Interviewer: What surface does this antibody Fv cover on its target, the glycine cleavage system H protein from Syntrophotalea?

Target: MLFPEELYYNEDHVWIEEDGGQATIGVTEYLQDELAEALSIELPEVGTELEMGDTLATIELRQGTLEIYSPLSGEVLEANQDLTDSPDWLSSSPYEDGWIVRLKLVEADELEDLMDADNYTEFVQGEN

Starting binder: VH: EVQLVESGGGLVQPGGSLRLSCAASGFTFRSSNIHWVRQAPGKGLEWVGLIWPSIGDAIYDPKFQDRATISADNSKNTAYLQMNSLRAEDTAVYYCARREDRSFAYWGQGTLVTVSS VL: DIQMTQSPSSLSASVGDRVTITCRASRDINKRLNWYQQKPGKAPKVLIYYANRLGEGVPSRFSGSGSGTDYTLTISSLQPEDFATYYCLQDRPFSYTFGQGTKVEIK

A model of the two together, with the target as the first chain:
């Protein structure tokens, strides 16, 4: 119910913090029960070019895998390598230590399809 | 503490060139963003461009695209602004700045470039 | 390219006055707007980001408002240290445009 108001969100439960054509990306606490079982994460390399909807990370769970899809098209500026040692941050600190990648955006119009916190809250409530 | 220190300003003749440095400390330079902003004496602020040191990409305001080059040296935590074909209107204080939390949160103190014959 | 029209260019005010400065963008900037304060010989300092959010350590007498193309900086009770030049900045992705500035002087 309380999603950070400064972030944007999509239907895949990905949050976005946008700053002048740079975006920090992670997953919301909506996924925390699944991500409590995270064993490892495969991160993209710096310089990787992603299109919206491409897999940006793959998380190994005790039972299966979870693919995280990029909410935006961009080039990877940085990936959170601390997650290789601490994948539990994905569930325990999703909006701070649990960030996954930072992108240089290439298509600013894609930001217009993202939800604000109020719209995302309504979306999450409608799913239940 | 985050610090940005510009250097390389001075007197240049019209048609000349110069190279400004922005030495950074107190943050991870390679994974950051470094911007150049200038201000002519008694005038307003003007964005010149930026670099992402991790990938070496730079973006420029179209006004400067054909005569400015922004680069970075990750081993020295330093960004550079090279400007060519200088004119009197390029006389300005040149700042480097870093964005954080949707604003230019960190600025250097600037370096003065004077273009005069 | 997005043009920013800032007004007034200058104003004179007394300590304790309420001061209002406006910026108009040539098109919708969706609250991607900062306000900066600059004193002579110093680098600019951010006051407001995202149209209405207060920068760290900035006094609460500063506030921002607006949406779309029209934005306002308000100083509710002007203090001696507030005599400075103020700039807006639109910071939509891929470009940055400053307003021309507003000089706030002692009356």
């Amino acid at each position: 119910m309380l999603f950070p108001e400064e972030l944007y969100y999509n239907e895949d439960h990905v949050w976005i913090e946008e700053d002048g054509g740079q975006a920090t990306i992670g997953v919301t606490e909506y996924l925390q029960d699944e991500l409590a079982e995270a064993l490892s994460i495969e991160l993209p390399e710096v310089g990787t070019e992603l299109e919206m909807g491409d897999t940006l990370a793959t998380i190994e769970l005790r039972q299966g895998t979870l693919e995280i899809y990029s909410p935006l098209s961009g080039e990877v500026l940085e990936a959170n390598q601390d997650l290789t040692d601490s994948p539990d941050w994905l569930s325990s600190s999703p909006y701070e230590d649990g960030w996954i990648v930072r992108l240089k955006l290439v298509e600013a119009d894609e930001l217009e399809d993202l939800m604000d916190a109020d719209n995302y809250t309504e979306f999450v409530q409608g799913e239940n | 503490e985050v610090q940005l220190v510009e250097s390389g300003g001075g007197l240049v003749q019209p048609g000349g060139s110069l190279r400004l440095s922005c030495a950074a400390s107190g943050f991870t330079f390679r994974s950051s963003n470094i911007h150049w902003v200038r201000q002519a004496p008694g005038k307003g602020l003007e964005w010149v461009g930026l670099i992402w040191p991790s990938i070496g990409d730079a973006i420029y305001d179209p006004k400067f695209q054909d005569r400015a080059t922004i680069s970075a040296d990750n081993s020295k935590n330093t960004a550079y602004l090279q400007m060519n074909s200088l004119r009197a209107e390029d006389t300005a204080v040149y700042y480097c700045a870093r964005r954080e939390d949707r604003s230019f949160a960190y600025w250097g103190q600037g370096t003065l470039v004077t273009v005069s014959s | 390219d997005i043009q920013m029209t800032q007004s007034p260019s200058s104003l004179s005010a007394s300590v304790g006055d309420r001061v209002t400065i406006t910026c108009r963008a040539s098109r919708d900037i969706n609250k991607r707007l900062n306000w900066y304060q600059q004193k002579p010989g110093k680098a600019p300092k951010v006051l407001i980001y995202y149209a209405n959010r207060l920068g760290e350590g900035v006094p609460s007498r500063f506030s921002g408002s607006g949406s779309g193309t029209d934005y306002t900086l308000t100083i509710s009770s002007l203090q001696p240290e507030d005599f400075a030049t103020y700039y807006c900045l639109q910071d939509r992705p891929f470009s940055y445009t400053f307003g021309q500035g507003t000089k706030v002087e002692i009356k």

Designer: A largely acidic patch, centered on the target's Glu17 to Gln22 hairpin and flanked by strands carrying Leu77 and Lys104. Numbering runs sequentially along each chain. All structures and binding outcomes here are computed predictions, not measurements.

Interviewer: Light-chain Arg92, in CDR-L3, grazes the target's Glu112. Where does R92H stand against the starting design?

Designer: Ahead in predicted binding, so it becomes the working design. His92 brushes the target's Ala108, which light-chain Pro93 stops packing against. These small changes don't explain the gain.

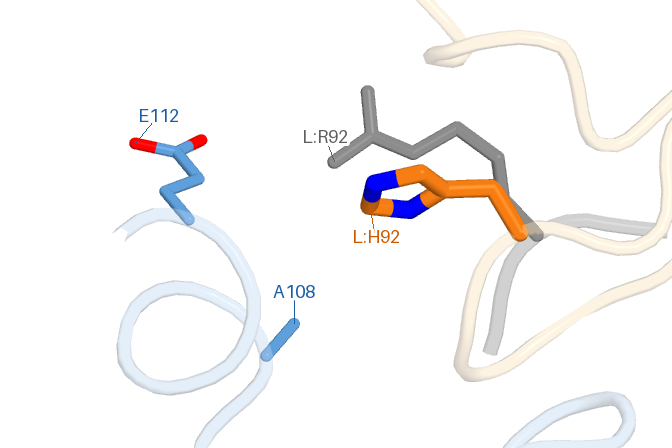
Light-chain R92H near target Ala108 and Glu112, with the old side chain gray, the new one orange and target residues blue. Dashes in these pictures mark polar contacts in a single prediction; a bond that most other predictions lack is treated as absent in the text.

Interviewer: In CDR-H1, heavy-chain Ser31 rests against the target's Glu78, and Asn33 hydrogen-bonds to its Gln22. How does binding shift with S31T/N33D?

Designer: Sharply downward, by prediction. Thr31 keeps its contact, but Asp33 hardly reaches Gln22, and heavy-chain Ser54 loses its bond to the target's Leu77 backbone. Trading an amide for a negative charge may suit this acidic surface poorly.

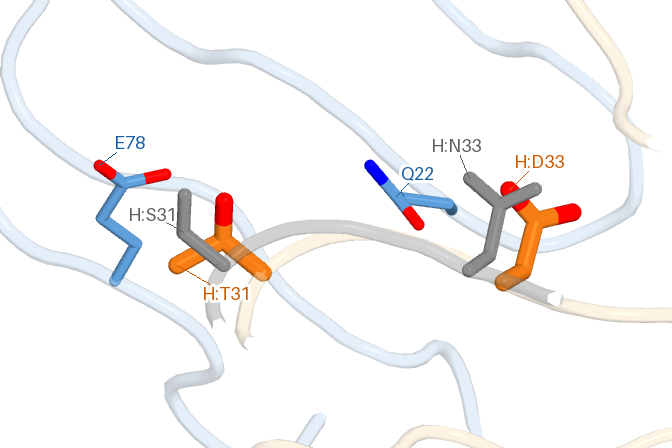
Heavy-chain S31T/N33D with target Gln22 and Glu78.

Interviewer: That Ser54 sits in CDR-H2, while light-chain Phe94 packs against the target's Gly21 and Leu105 through Ala108. What would you expect from heavy-chain S54R with light-chain F94W?

Designer: Probably weaker binding. Trp94 keeps most of the packing and bonds to the target's Gly20 backbone, but Arg54 loses the Leu77 bond. Heavy-chain Asn33 also releases Gln22, and Trp52 leaves Leu77, so the added bulk may unsettle the fit.

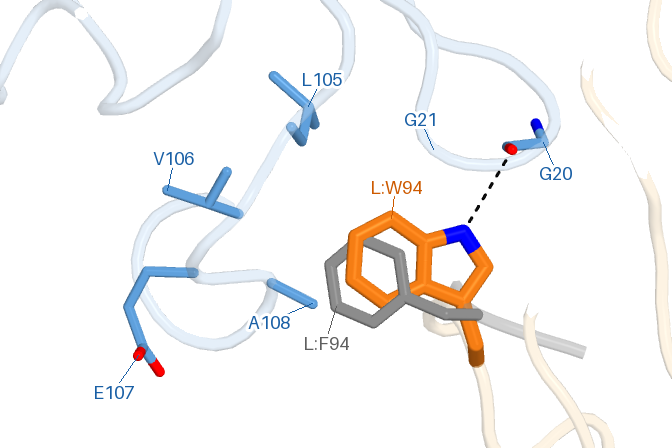
Light-chain F94W with target Gly20, Gly21 and Leu105 through Ala108.

Interviewer: In CDR-H3, heavy-chain Arg99 forms a salt bridge with the target's Asp19, and Asp101 lies near its like-charged Glu17. Does R99E/D101W weaken or strengthen the grip?

Designer: It greatly weakens the predicted grip, and no reliable pose emerges. Glutamate facing Asp19 could turn attraction into repulsion, though the bulky tryptophan may share the blame.

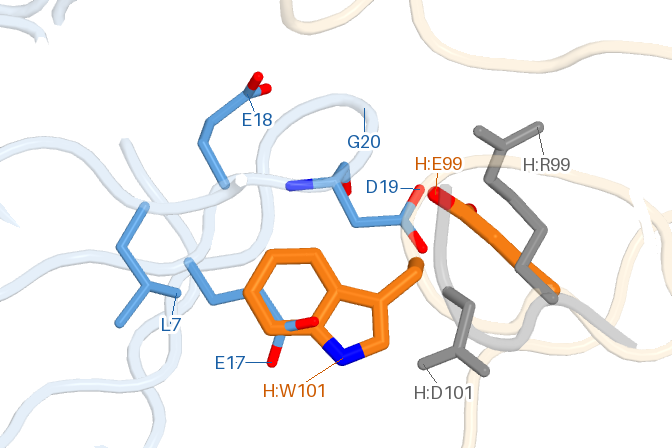
Heavy-chain R99E/D101W laid onto the earlier pose, with target Leu7 and Glu17 through Gly20.

Interviewer: Light-chain Arg32, in CDR-L1, pairs with the target's Glu18, and Tyr96 hydrogen-bonds to its Gly20 backbone. Does R32K/Y96F outperform the working design?

Designer: Yes, it is predicted to, and both substitutions carry forward. Lys32 keeps the salt bridge, Phe96 packs against Gly20, and heavy-chain Ile55 gains packing on the target's Lys104. A plain ring may suit the exposed glycine, but hydrogen bonds are also lost, including light-chain Tyr50's to the target's Tyr8, so the cause is uncertain.

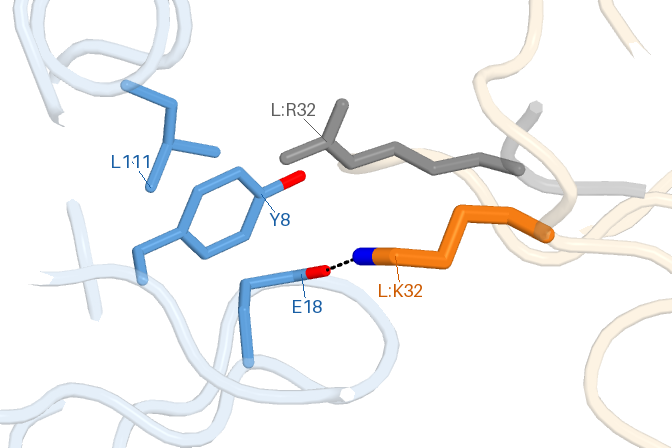
Light-chain R32K with target Tyr8, Glu18 and Leu111.

Interviewer: Light-chain Asn30 hydrogen-bonds to that Tyr8, and Pro93 nestles against the target's Glu18, Gly21 and Leu111. Is N30K/P93G enhancing, neutral or detrimental?

Designer: Detrimental to predicted affinity. Lys30 only skims Tyr8, while Gly93 trades packing for backbone hydrogen bonds to Glu18, Gly20 and Gly21. Those may not repay the lost Tyr8 bond and proline's rigidity.

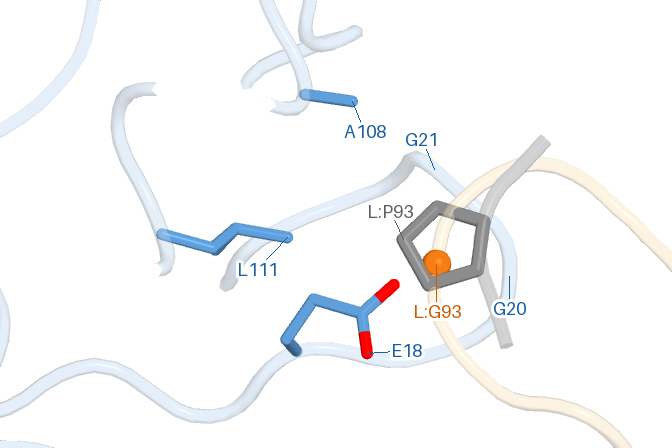
Light-chain P93G with target Glu18, Gly20, Gly21, Ala108 and Leu111.

Interviewer: Heavy-chain Ser31 still touches the target's Glu78. Where does S31T stand alone?

Designer: Level with the working design in the model, so serine stays. Threonine makes the same contact, which points to N33D as the likely cause of the earlier drop.

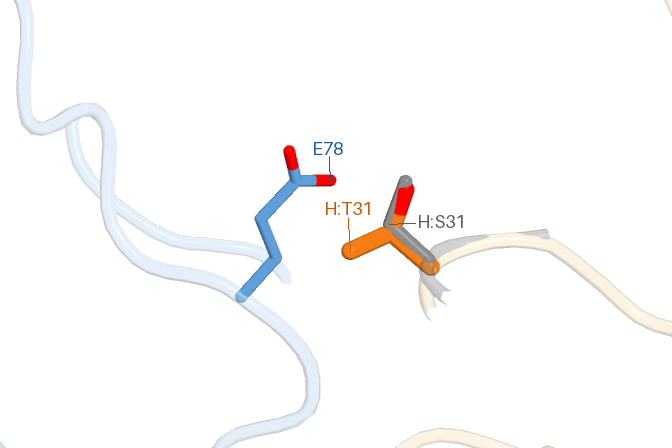
Heavy-chain S31T beside target Glu78.

Interviewer: Heavy-chain Ser54 bonds to the target's Leu77 backbone, and Arg99 pairs with its Asp19. How does binding shift with S54A/R99W?

Designer: It hardly shifts in the prediction, and neither is kept. Ala54 cannot make serine's bond, while Trp99 hydrogen-bonds to Asp19 and packs against Gly20. Position 99 apparently needs no positive charge, though a gain and a loss could be canceling.

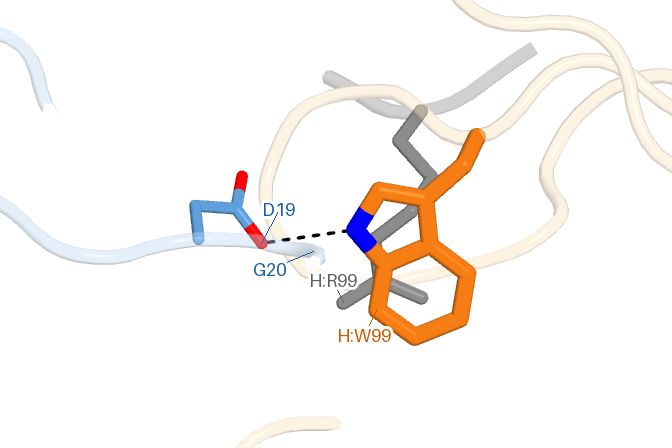
Heavy-chain R99W with target Asp19 and Gly20.

Interviewer: Heavy-chain Trp52 bonds to the target's Gln22 and lies against Leu77 and Lys104. Light-chain Asp91 sits near the target's like-charged Asp19. What might heavy-chain W52D with light-chain D91H do?

Designer: Probably weaken binding severely, and the model finds no dependable pose. Aspartate cannot replace the indole's broad packing, which is a plausible cause, but the histidine's effect isn't separated.

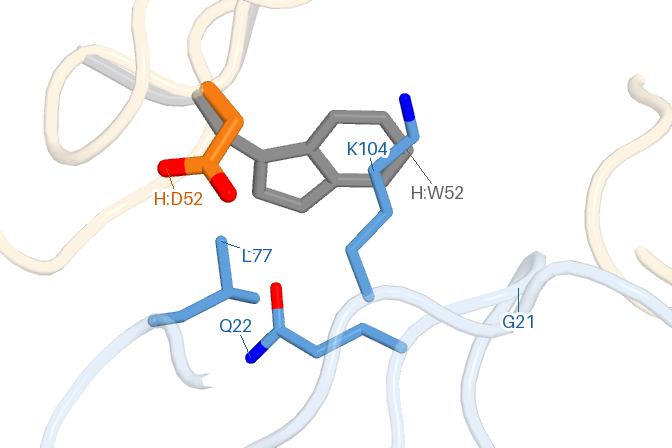
Heavy-chain W52D laid onto the earlier pose, with target Gly21, Gln22, Leu77 and Lys104.

Interviewer: Light-chain Arg27 has no lasting target contact, while Arg53, in CDR-L2, forms a salt bridge with the target's Glu6. Does R27K/R53L weaken or strengthen the grip?

Designer: Neither: the computed grip is essentially unchanged, and both arginines stay. Lys27 remains unengaged and Leu53 just brushes Glu6. That salt bridge seems to add little, perhaps because water competes for it.

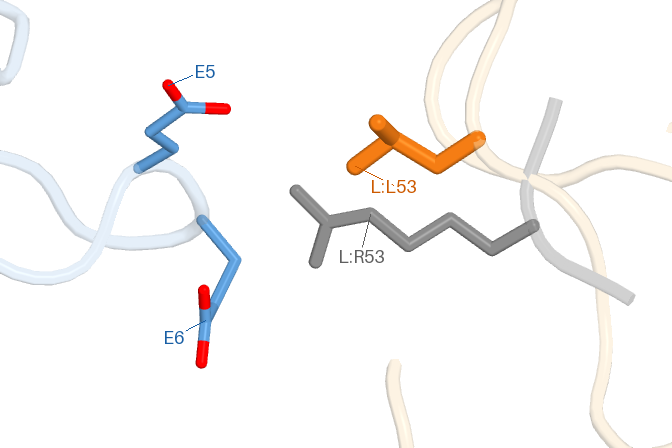
Light-chain R53L with target Glu5 and Glu6.

Interviewer: Heavy-chain Ser54 holds its bond to the target's Leu77, and light-chain Tyr50 now lacks a steady partner. Does heavy-chain S54L with light-chain Y50E outperform the working design?

Designer: No, it is predicted to underperform badly. The binder adopts a different pose, with Leu54 against the target's Gly20 and Glu50 unengaged. Bulk at 54 or extra negative charge near an acidic surface could be responsible.

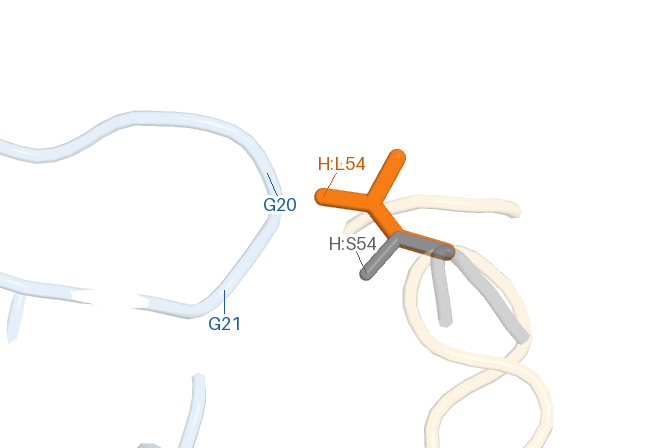
Heavy-chain S54L near target Gly20 and Gly21, with the old binder laid onto the new pose.

Interviewer: Heavy-chain Ser31 meets the target's Glu78, and light-chain Phe94 covers its Gly21 and Leu105 through Ala108. How would you classify heavy-chain S31T with light-chain F94A?

Designer: Neutral for predicted affinity, so it isn't adopted. Thr31 keeps its contact, while Ala94 holds none consistently. Since S31T alone was neutral, the phenyl ring appears dispensable despite its extensive packing.

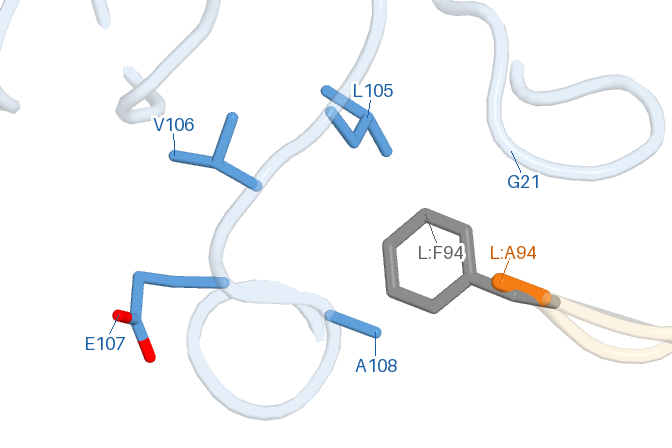
Light-chain F94A with target Gly21 and Leu105 through Ala108.

Interviewer: Heavy-chain Ser54 bonds to the target's Leu77, and light-chain Pro93 packs against its Glu18, Gly21 and Leu111. Where does heavy-chain S54N with light-chain P93D stand?

Designer: Far behind in predicted binding. Asn54 preserves the bond and adds packing on the target's Val46, whereas Asp93 scarcely meets Glu18 or Leu111. Losing proline and placing an acid near Glu18 seems the likelier cause, though it isn't isolated.

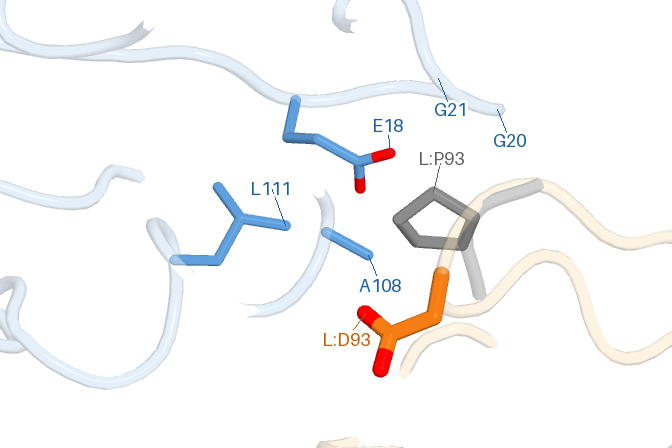
Light-chain P93D with target Glu18, Gly20, Gly21, Ala108 and Leu111.

Interviewer: Heavy-chain Asp57 pairs with the target's Lys104 but lies near its Glu75, and light-chain Arg27 has no steady contact. How does binding shift with heavy-chain D57G and light-chain R27K?

Designer: Downward, the model predicts. Neither new residue engages the target. R27K appeared in a neutral variant earlier, so the lost salt bridge probably outweighs any relief from Glu75's repulsion.

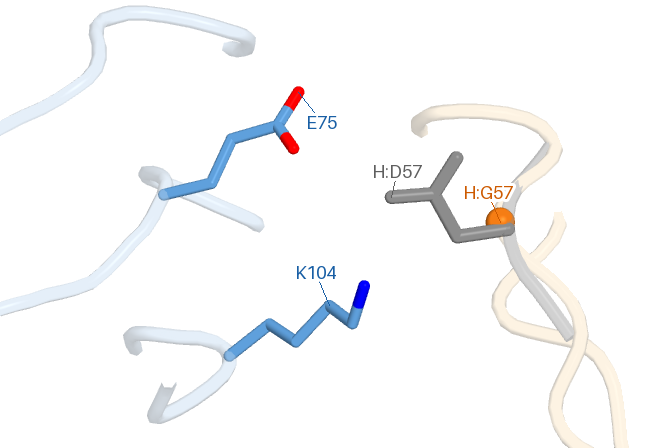
Heavy-chain D57G with target Glu75 and Lys104.

Interviewer: Heavy-chain Arg99 pairs with the target's Asp19, and light-chain Phe94 lies across its Gly21 and Leu105 through Ala108. What would you expect from heavy-chain R99W with light-chain F94D?

Designer: Probably stronger binding, and both substitutions are kept. Trp99 hydrogen-bonds to Asp19 and packs against it and Gly20, while Asp94 only grazes Gly21 and Ala108. Light-chain Lys32 and His92 gain hydrogen bonds to the target's Glu18, and Pro93 gains a backbone bond to Gly21. The light chain may settle closer around the hairpin, but neither substitution can be credited alone.

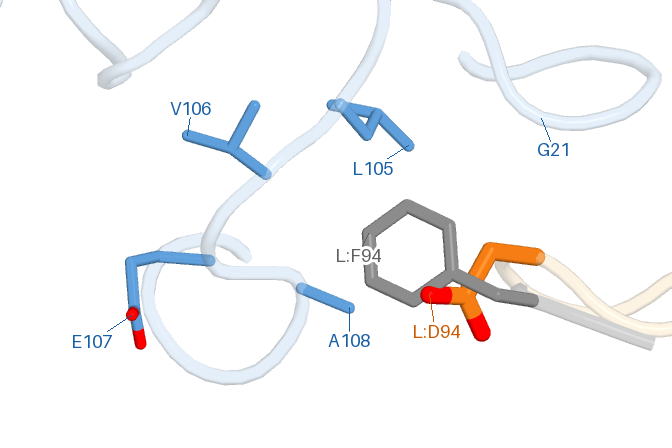
Light-chain F94D with target Gly21 and Leu105 through Ala108.

Interviewer: Which design is best overall?

Designer: The one combining heavy-chain R99W with light-chain R32K/R92H/F94D/Y96F. Its modeled interface is confident, and its predicted binding is far better than the starting design's.

Final binder: VH: EVQLVESGGGLVQPGGSLRLSCAASGFTFRSSNIHWVRQAPGKGLEWVGLIWPSIGDAIYDPKFQDRATISADNSKNTAYLQMNSLRAEDTAVYYCARWEDRSFAYWGQGTLVTVSS VL: DIQMTQSPSSLSASVGDRVTITCRASRDINKKLNWYQQKPGKAPKVLIYYANRLGEGVPSRFSGSGSGTDYTLTISSLQPEDFATYYCLQDHPDSFTFGQGTKVEIK

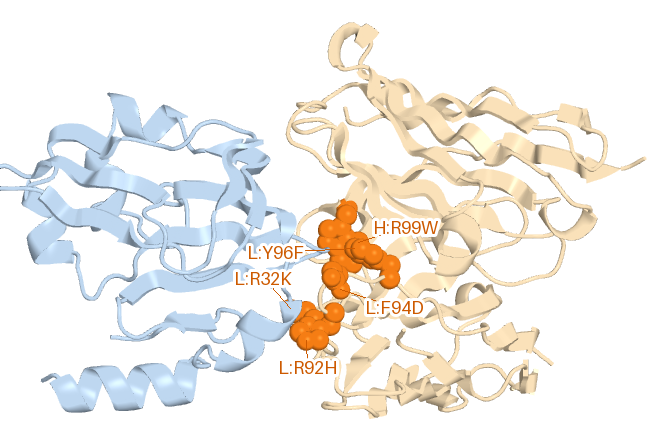
The whole final complex, with the target pale blue, the binder pale orange and side chains that differ from the start as orange spheres.

Interviewer: What does this target want from a binder?

Designer: The predictions favor surrounding its hairpin with hydrogen-bond donors and rings. In the heavy chain, Trp99 and Arg102 hold the target's Asp19, with Arg102 also pairing with Glu17. In the light chain, Lys32 and His92 engage Glu18, Pro93 packs beside them, and Phe96 covers Gly20.

On the flank, they favor a neutral amide at heavy-chain 33 and tryptophan at 52 for the target's Gln22, a small residue at 54 and hydrophobic Ile55 by Leu77, and an acid at 57 for Lys104. Light-chain Asn30 supplies a bond to Tyr8. Heavy-chain 31 and light-chain 53 and 94 look more forgiving.

They argue against replacing light-chain Pro93, enlarging heavy-chain 54, or adding acids at heavy-chain 33, 52 and 99 or light-chain 50, although all of those warnings come from paired substitutions. Negative charge seems to depend on placement: it fits opposite the target's lysine and at light-chain 94, but poorly when facing the acidic hairpin.